The starting design was a 64-residue minibinder with two helices, set against the C-terminal domain of the tetracycline repressor-like protein MT0489/Rv0472c from Mycobacteriales.

Target sequence: MSTLLDMITSSLTQNRSRVRLEQVALALLTYMEERTDGFRILMRDQPVSAAEGTYSSLLNEAVNQVAHILGGDFERRGFDTSLATMYAQALVGMVATAATWWLDEREPSKEVVAAHLVNLCWNGLTHLEADPQLASEWPSGAAT

Starting design: MSERLRRRINRVVREIRREVEDDDEDDAAAVIILATLVVQLLVFEDRFEELEEEIDDDDDDDDN

Predicted starting complex, target first:
Amino acid sequence: MSTLLDMITSSLTQNRSRVRLEQVALALLTYMEERTDGFRILMRDQPVSAAEGTYSSLLNEAVNQVAHILGGDFERRGFDTSLATMYAQALVGMVATAATWWLDEREPSKEVVAAHLVNLCWNGLTHLEADPQLASEWPSGAAT
Amino acid sequence: MSERLRRRINRVVREIRREVEDDDEDDAAAVIILATLVVQLLVFEDRFEELEEEIDDDDDDDDN
């Protein structure tokens, strides 16, 4: 009885978290869609390079915050915390690039883009290997 | 970056961490993804508020 109720509650909590992630991804794309011309100016109008206030310098704070969260998670899981910034750059950059690309294309729908971005991030982070090796360095048993 | 944006980001990150238990691997992934999306949205919102004032002025002139 209580074990079954615990399993149901855990499943609902997990589903709610995934749904919330998808809703936030939709909100990001909707915000950019509603402000398309502004975002095009923001990304095109690069002042003299390395100038404060550029789009890429604004994303640096996002990277720093995500890296801090990743560092805590990596430490708990025994991962190399010195890699947290690299992962943060990848995650933030992937979302920003995909969203700005979609803003020009408008296909697939923003619902499809949001679902696939969350799917990619979720499956990557939940199955992250602590010490991945290049496939060329694997034992030969991987070649079937 | 404005000090207001930095405070909003820090507040949101603390709230995200509070909502998620750290000993669940799936919860950690949720926190990281949520932070990635929300922090990026806050950065865009902050920058866009400045840009919006510029665009509104231009739009008024362009109708002529």

The binder's second helix made most of the contacts, lying along a largely nonpolar, helical surface that ran from the target's Trp122 and Leu125, past Val24 and Val95, to Tyr31 and Phe39. The first helix rested against the target's Gln65 and Ile69. All structures and binding outcomes here came from computed predictions, and none was measured. Each round mutated the best design so far, called the template.

## Round 1: positions 25 and 44

Leucine in place of Glu25 and glutamine in place of Phe44 lowered predicted affinity. Glu25 had formed a salt bridge with the target's Arg77, while Phe44 had nestled among its Leu28, Met32, Phe39 and Tyr55. A polar amide seemed a poor substitute for that ring, but the variant could not be placed reliably, so its contacts were unknown. The starting design remained the template.

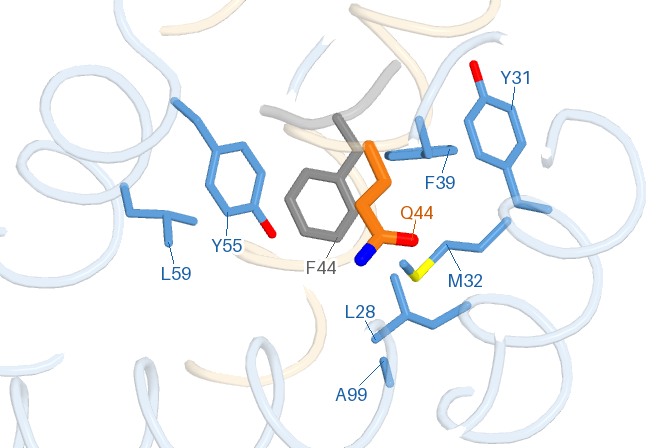
Glutamine in place of Phe44, overlaid on the earlier design's pose near the target's Leu28, Phe39 and Tyr55, with the old side chain gray, the new one orange and target residues blue. These views use one predicted model apiece and draw its polar contacts as dashes; the text follows the consensus of the predictions, so the two can differ.

## Round 2: positions 30 and 36

Bearing glutamate in place of Ala30 and valine in place of Thr36, the binder was predicted to bind much more strongly. Where alanine had only grazed the target, Glu30 reached its Ser17 and Leu21 and formed a salt bridge with Arg20. Valine exchanged threonine's hydroxyl for a methyl, adding the target's Val66 and Val95 to existing contacts with Leu91 and Val92. Both plausibly suited their surroundings, and both were carried forward.

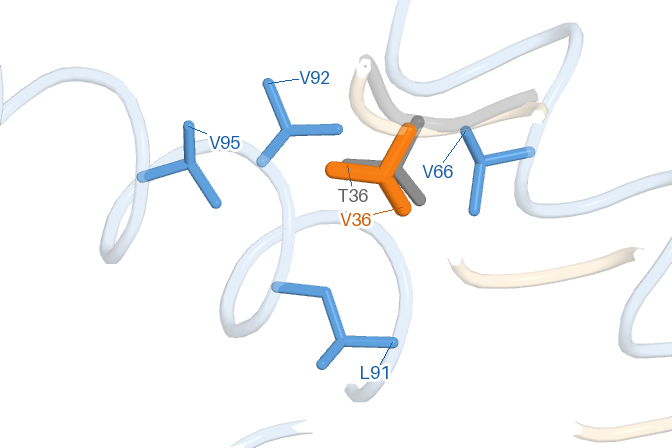
Valine in place of Thr36, with the target's Val66, Leu91, Val92 and Val95.

## Round 3: positions 19 and 39

With glutamine in place of Glu19 and alanine in place of Val39, the modelled hold on the target loosened sharply. Position 19, in the first helix, kept the target's Thr13 but lost Leu12. Position 39 kept the target's Ala62 but lost Gln65. Thinner packing on both helices may have been responsible, and neither mutation was kept.

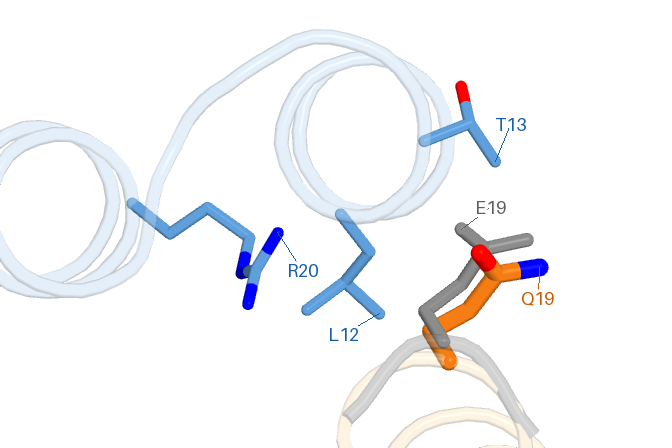
Glutamine in place of Glu19, with the target's Leu12, Thr13 and Arg20.

## Round 4: positions 34 and 43

Lysine in place of Leu34 and alanine in place of Val43 greatly reduced predicted affinity. Leu34 had touched the target's Leu12, Leu21 and Val24. Lysine lost Leu12 and brought a positive charge close to the target's Arg20, a likely source of repulsion. Alanine, shorter than valine, scarcely reached the target's Leu58. The template stood.

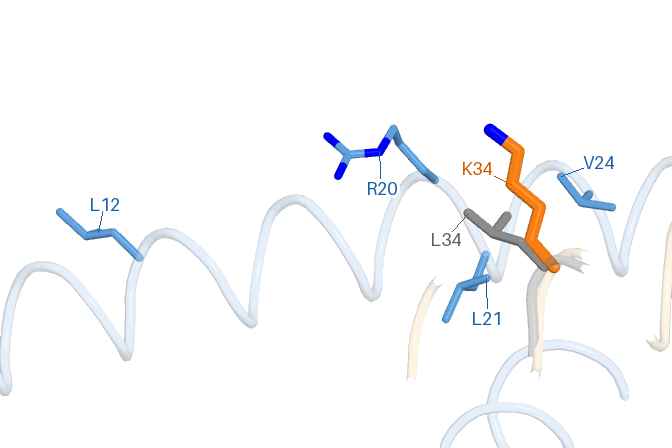
Lysine in place of Leu34, with the target's Leu12, Arg20, Leu21 and Val24.

## Round 5: positions 41 and 43

Carrying alanine in place of Leu41 and glutamine in place of Val43, the binder was expected to bind less strongly. Leu41 had spanned the target's Leu4, Ala27, Leu28 and Tyr31, whereas alanine reached only Leu4. Gln43 traded nonpolar contact with the target's Leu58 for a hydrogen bond to its backbone, which apparently did not make up for the lost packing. Both were dropped.

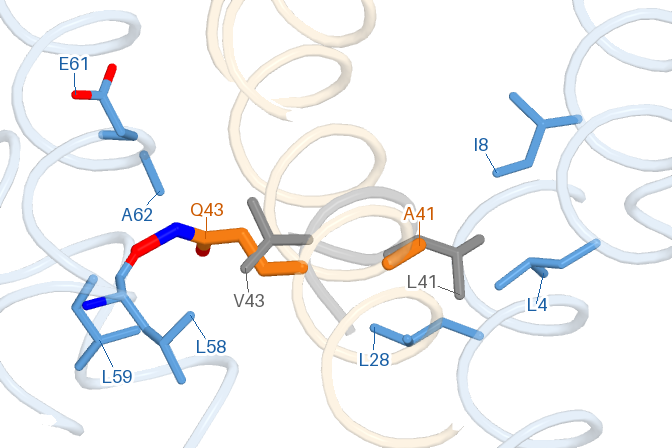
Alanine in place of Leu41 and glutamine in place of Val43, with target residues including Leu4, Leu28 and Leu58.

## Round 6: positions 37 and 45

With phenylalanine in place of Leu37 and aspartate in place of Glu45, the predicted hold tightened. The ring kept leucine's contacts with the target's Val24, Ala25 and Val95 and extended to Leu28, suggesting there had been room to fill. The shorter Asp45 stayed against the target's Leu4 and Tyr31 and gained a hydrogen bond to that tyrosine. Either could have driven the gain, and the pair entered the template.

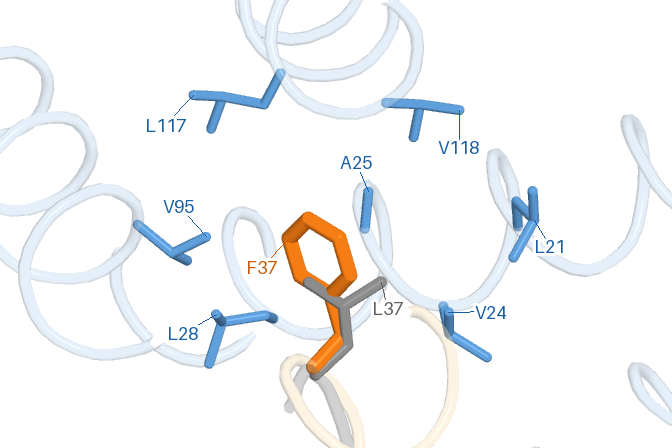
Phenylalanine in place of Leu37, with target residues including Val24, Ala25, Leu28 and Val95.

## Round 7: positions 1 and 28

Arginine in place of Met1 and glutamine in place of Ala28 lowered computed affinity. Met1, at the binder's tip, had rested on the target's Glu61 and Gln65, but arginine found no lasting partner despite that nearby acid. Gln28 made contact with the target's Arg77, which alanine had only brushed. Losing the methionine contacts seemed the likelier cost, and the template was retained.

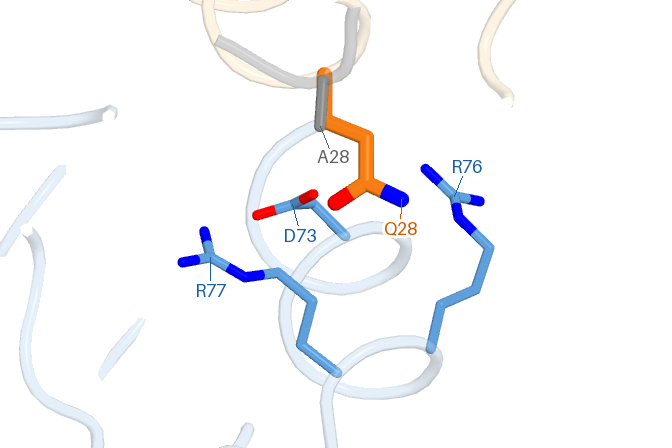
Glutamine in place of Ala28, with the target's Asp73, Arg76 and Arg77.

## Round 8: positions 37 and 45

Given valine in place of Phe37 and phenylalanine in place of Asp45, the binder was predicted to bind far less strongly. Valine still touched the target's Val24 and Leu28 but fell short of Ala25 and Val95, probably leaving a gap. Phe45 added contact with the target's Met1 but could not hydrogen-bond to Tyr31 as aspartate had. Neither was adopted.

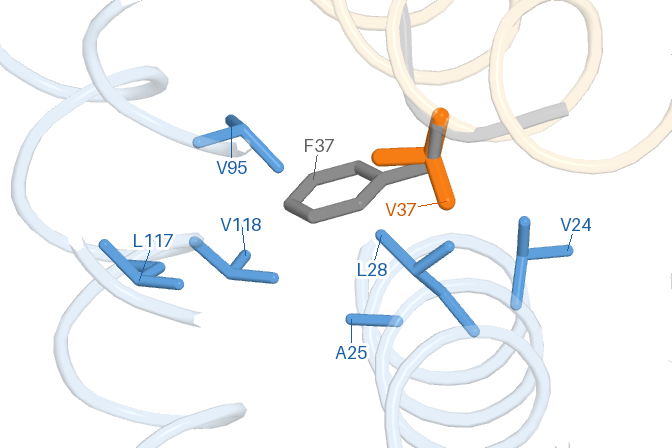
Valine in place of Phe37, with target residues including Val24, Ala25, Leu28 and Val95.

## Round 9: positions 34 and 46

With glutamate in place of Leu34 and glutamate in place of Asp46, the modelled hold loosened greatly. Glu34 formed a salt bridge with the target's Arg20 but lost Val24, while position 46 had no lasting contact before or after. Both charges had now fared badly at position 34, each with a second mutation, suggesting that nonpolar packing mattered more there than pairing with the arginine. The template stayed.

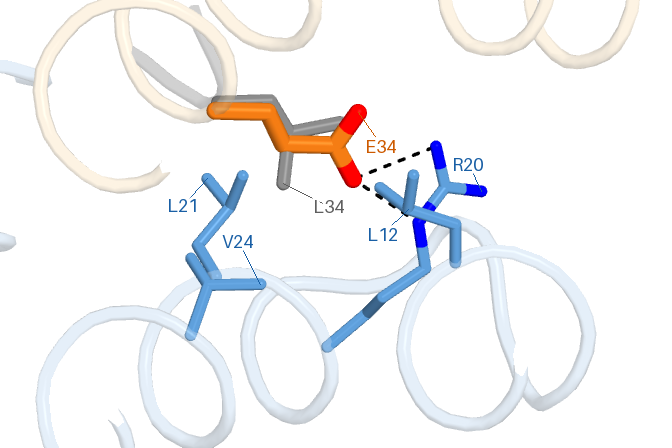
Glutamate in place of Leu34, with the target's Leu12, Arg20, Leu21 and Val24.

## Round 10: positions 40 and 44

Isoleucine in place of Gln40 and valine in place of Phe44 cut predicted affinity sharply. Ile40 kept the target's Val92 and added Leu28 and Val95. Valine, however, gave up the ring's contacts with the target's Leu28, Tyr55, Leu58 and Leu59, touching only Tyr31 and Phe39. As in round 1, removing Phe44 was the more plausible cause, and both mutations were discarded.

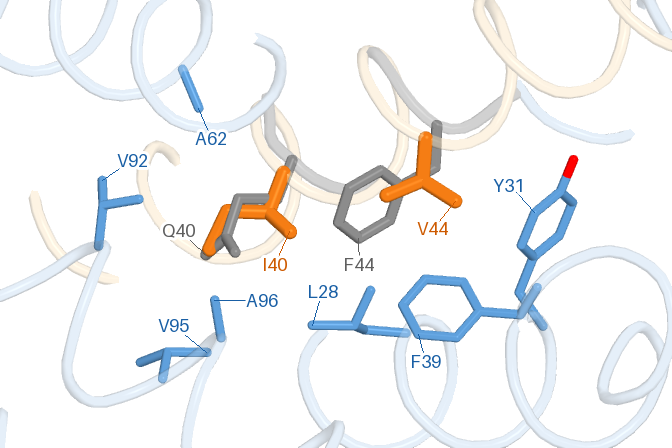
Isoleucine in place of Gln40 and valine in place of Phe44, with target residues including Leu28, Phe39 and Val95.

## Round 11: positions 19 and 25

Bearing serine in place of Glu19 and methionine in place of Glu25, the binder had about the same predicted strength. Serine lost the target's Thr13 but stayed against Leu12 and hydrogen-bonded to its backbone. Met25 gave up the salt bridge with the target's Arg77 and only skimmed Phe79 and Leu125. That bridge thus appeared dispensable, which pointed further toward Phe44 in round 1. The template was unchanged.

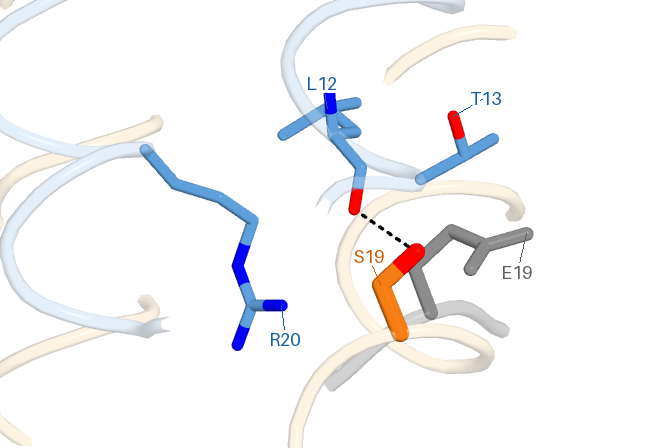
Serine in place of Glu19, with the target's Leu12, Thr13 and Arg20.

## Round 12: positions 40 and 41

With leucine in place of Gln40 and isoleucine in place of Leu41, the computed hold tightened. Glutamine had touched only the target's Val92, whereas leucine settled among Leu28, Ala62 and Val95. Ile41 lost the target's Ile8 but kept Leu4, Ala27, Leu28 and Tyr31. Replacing an amide in nonpolar surroundings was the likelier benefit, although it was not tested alone. This variant became the template.

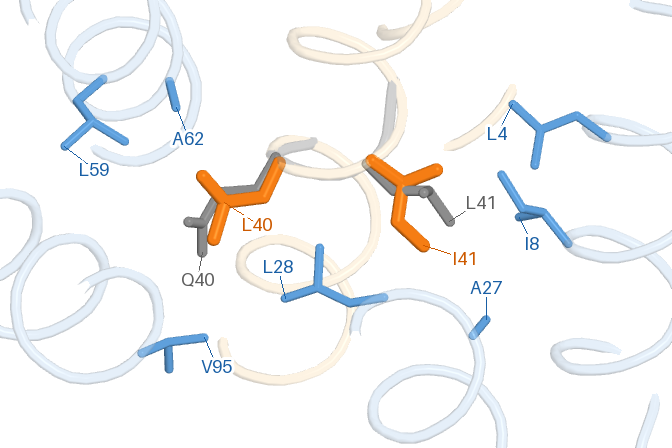
Leucine in place of Gln40 and isoleucine in place of Leu41, with target residues including Leu4, Leu28, Ala62 and Val95.

## Round 13: positions 20 and 55

Leucine in place of Val20 and leucine in place of Ile55 reduced predicted affinity. Position 20 only grazed the target's Arg20 with either side chain, and position 55 stayed clear of the interface. The contacts did not explain the decline, and neither mutation was kept.

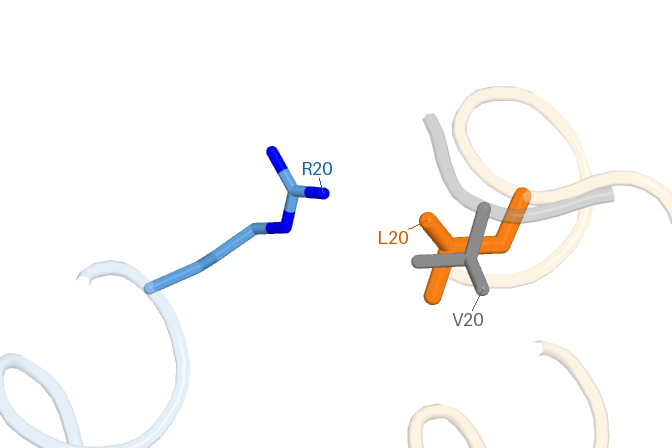
Leucine in place of Val20, with the target's Arg20.

## Round 14: positions 28 and 32

With tyrosine in place of both Ala28 and Ile32, the binder was expected to bind much less strongly. Tyr28 reached the target's Arg77 and hydrogen-bonded to the backbone of Leu125 and Leu128. Tyr32 kept isoleucine's contacts, adding the target's Phe74 and a hydrogen bond to Asp73. Yet the binder's Asp26 lost the target's Trp122, and its Arg47 lost Gly53, hinting that the bulky rings shifted the helix. The template held.

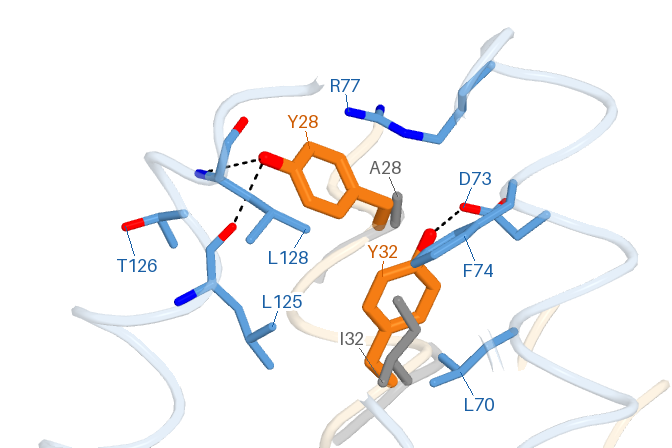
Tyrosines in place of Ala28 and Ile32, with target residues including Asp73, Phe74, Arg77 and Leu125.

## Round 15: positions 39 and 46

With isoleucine in place of Val39 and glutamate in place of Asp46, the predicted hold was essentially unchanged. Isoleucine met the same target residues as valine, Ala62 and Gln65, and position 46 again had no lasting partner. Glu46 therefore looked harmless, leaving Glu34 as the probable cause in round 9. Neither mutation was carried forward.

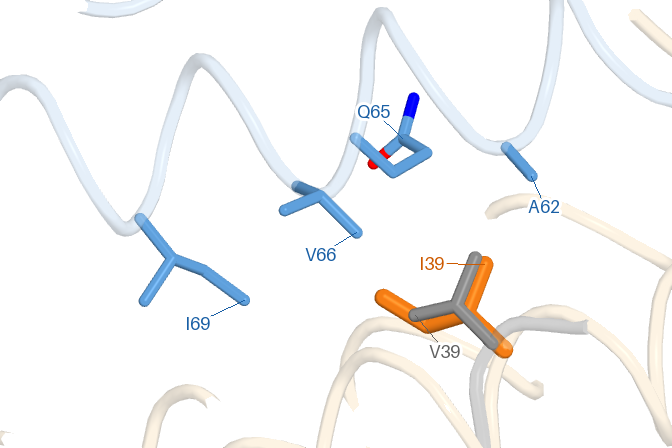
Isoleucine in place of Val39, with the target's Ala62, Gln65, Val66 and Ile69.

## Round 16: positions 29 and 36

Leucine in place of Ala29 and tyrosine in place of Val36 lowered modelled affinity by a wide margin. Leu29 added the target's Thr126 to contacts with Trp122 and Leu125. Tyr36 hydrogen-bonded to the backbone of the target's Leu91 but lost Val92, and the binder's nearby Ile32 slipped off the target's Leu70 and Leu125. The ring was probably too large for a site that valine had fitted. The template stayed.

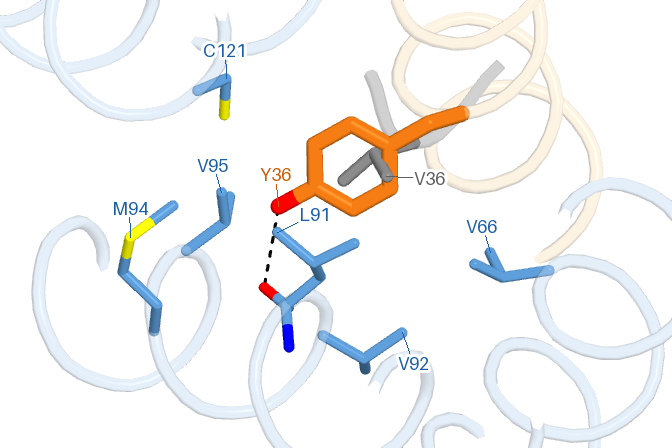
Tyrosine in place of Val36, with target residues including Val66, Leu91, Val92 and Val95.

## Round 17: positions 29 and 30

Bearing proline in place of Ala29 and aspartate in place of Glu30, the binder was predicted to bind less strongly. Asp30 kept the hydrogen bond to the target's Ser17 but lost Leu21 and the salt bridge with Arg20, presumably for lack of reach. Proline retained alanine's contacts and added the target's Thr126, though it may have strained the helix. Both were set aside.

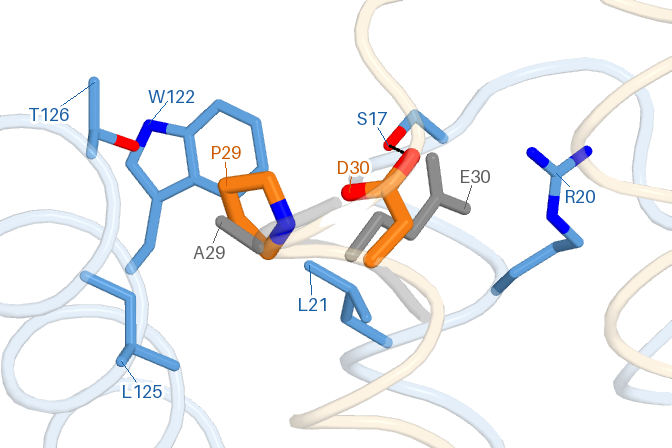
Proline in place of Ala29 and aspartate in place of Glu30, with target residues including Ser17, Arg20 and Trp122.

## Round 18: positions 26 and 28

With threonine in place of Asp26 and glutamine in place of Ala28, the computed hold stayed about the same. Threonine lay against the target's Trp122 as aspartate had, and Gln28 reached its Asp73, which alanine had only skimmed. Glutamine thus seemed tolerated, strengthening the case against Arg1 in round 7. The template did not change.

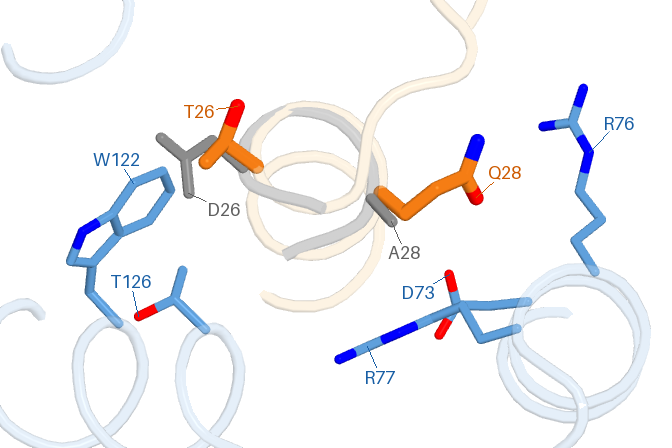
Threonine in place of Asp26 and glutamine in place of Ala28, with target residues including Asp73, Arg77 and Trp122.

## Round 19: positions 21 and 29

Glutamine in place of Glu21 and methionine in place of Ala29 left predicted affinity about level. Position 21, in the loop between the helices, had no lasting target contact either way. Met29 kept the target's Trp122 and Leu125 and added Thr126, as leucine and proline had. Size alone therefore seemed no obstacle here, consistent with Tyr36 being the larger problem in round 16. Neither mutation was kept.

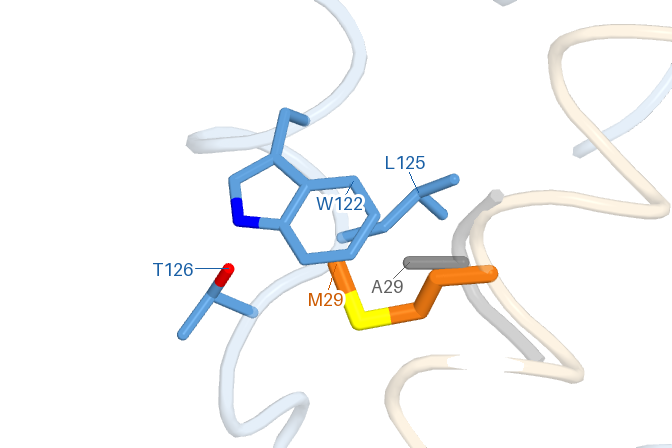
Methionine in place of Ala29, with the target's Trp122, Leu125 and Thr126.

## The final design and what the target favored

The best design was the template from round 12, carrying Glu30, Val36, Phe37, Leu40, Ile41 and Asp45. Its interface was modelled with confidence, and it was predicted to bind far more strongly than the starting design.

Final design: MSERLRRRINRVVREIRREVEDDDEDDAAEVIILAVFVVLILVFDDRFEELEEEIDDDDDDDDN

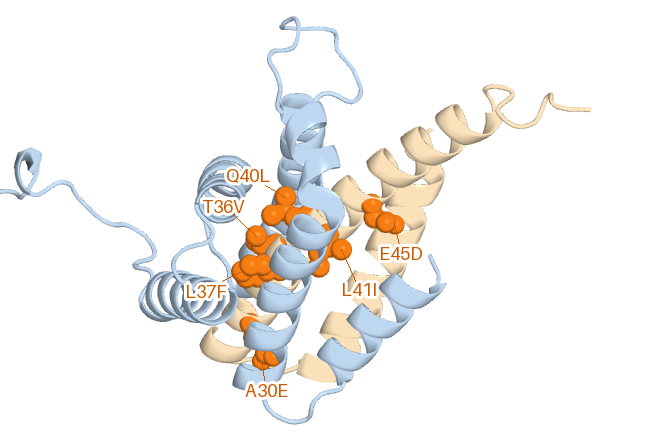
The whole final complex, with the target pale blue, the binder pale orange and side chains that differ from the start as orange spheres.

Mutations came in pairs, so preferences at single positions remained inferences. The predictions favored a second helix with a continuous nonpolar face, each side chain sized to its site. That meant binder Leu34 against the target's Leu21 and Val24, a compact Val36 among its Val66, Leu91 and Val95, and aliphatic residues at 40 and 41 around its Leu28. Phenylalanine was favored at 37, by the target's Val24 and Val95, and at 44, by its Phe39 and Tyr55. Binder Ile32 and Ile33 covered the target's Leu125, and Phe48 its Tyr31 and Phe39, though positions 33 and 48 were never varied.

At the edges of this face, the predictions favored a glutamate at binder position 30, long enough to reach the target's Arg20, and an aspartate at 45 that hydrogen-bonded to its Tyr31. Binder positions 21, 25, 26 and 46 appeared tolerant. The predictions went against variants with either charge at 34, tyrosines at 28 and 32 or at 36, and smaller side chains at 37, 39, 41, 43 or 44. New hydrogen bonds and salt bridges did not rescue designs that gave up nonpolar packing.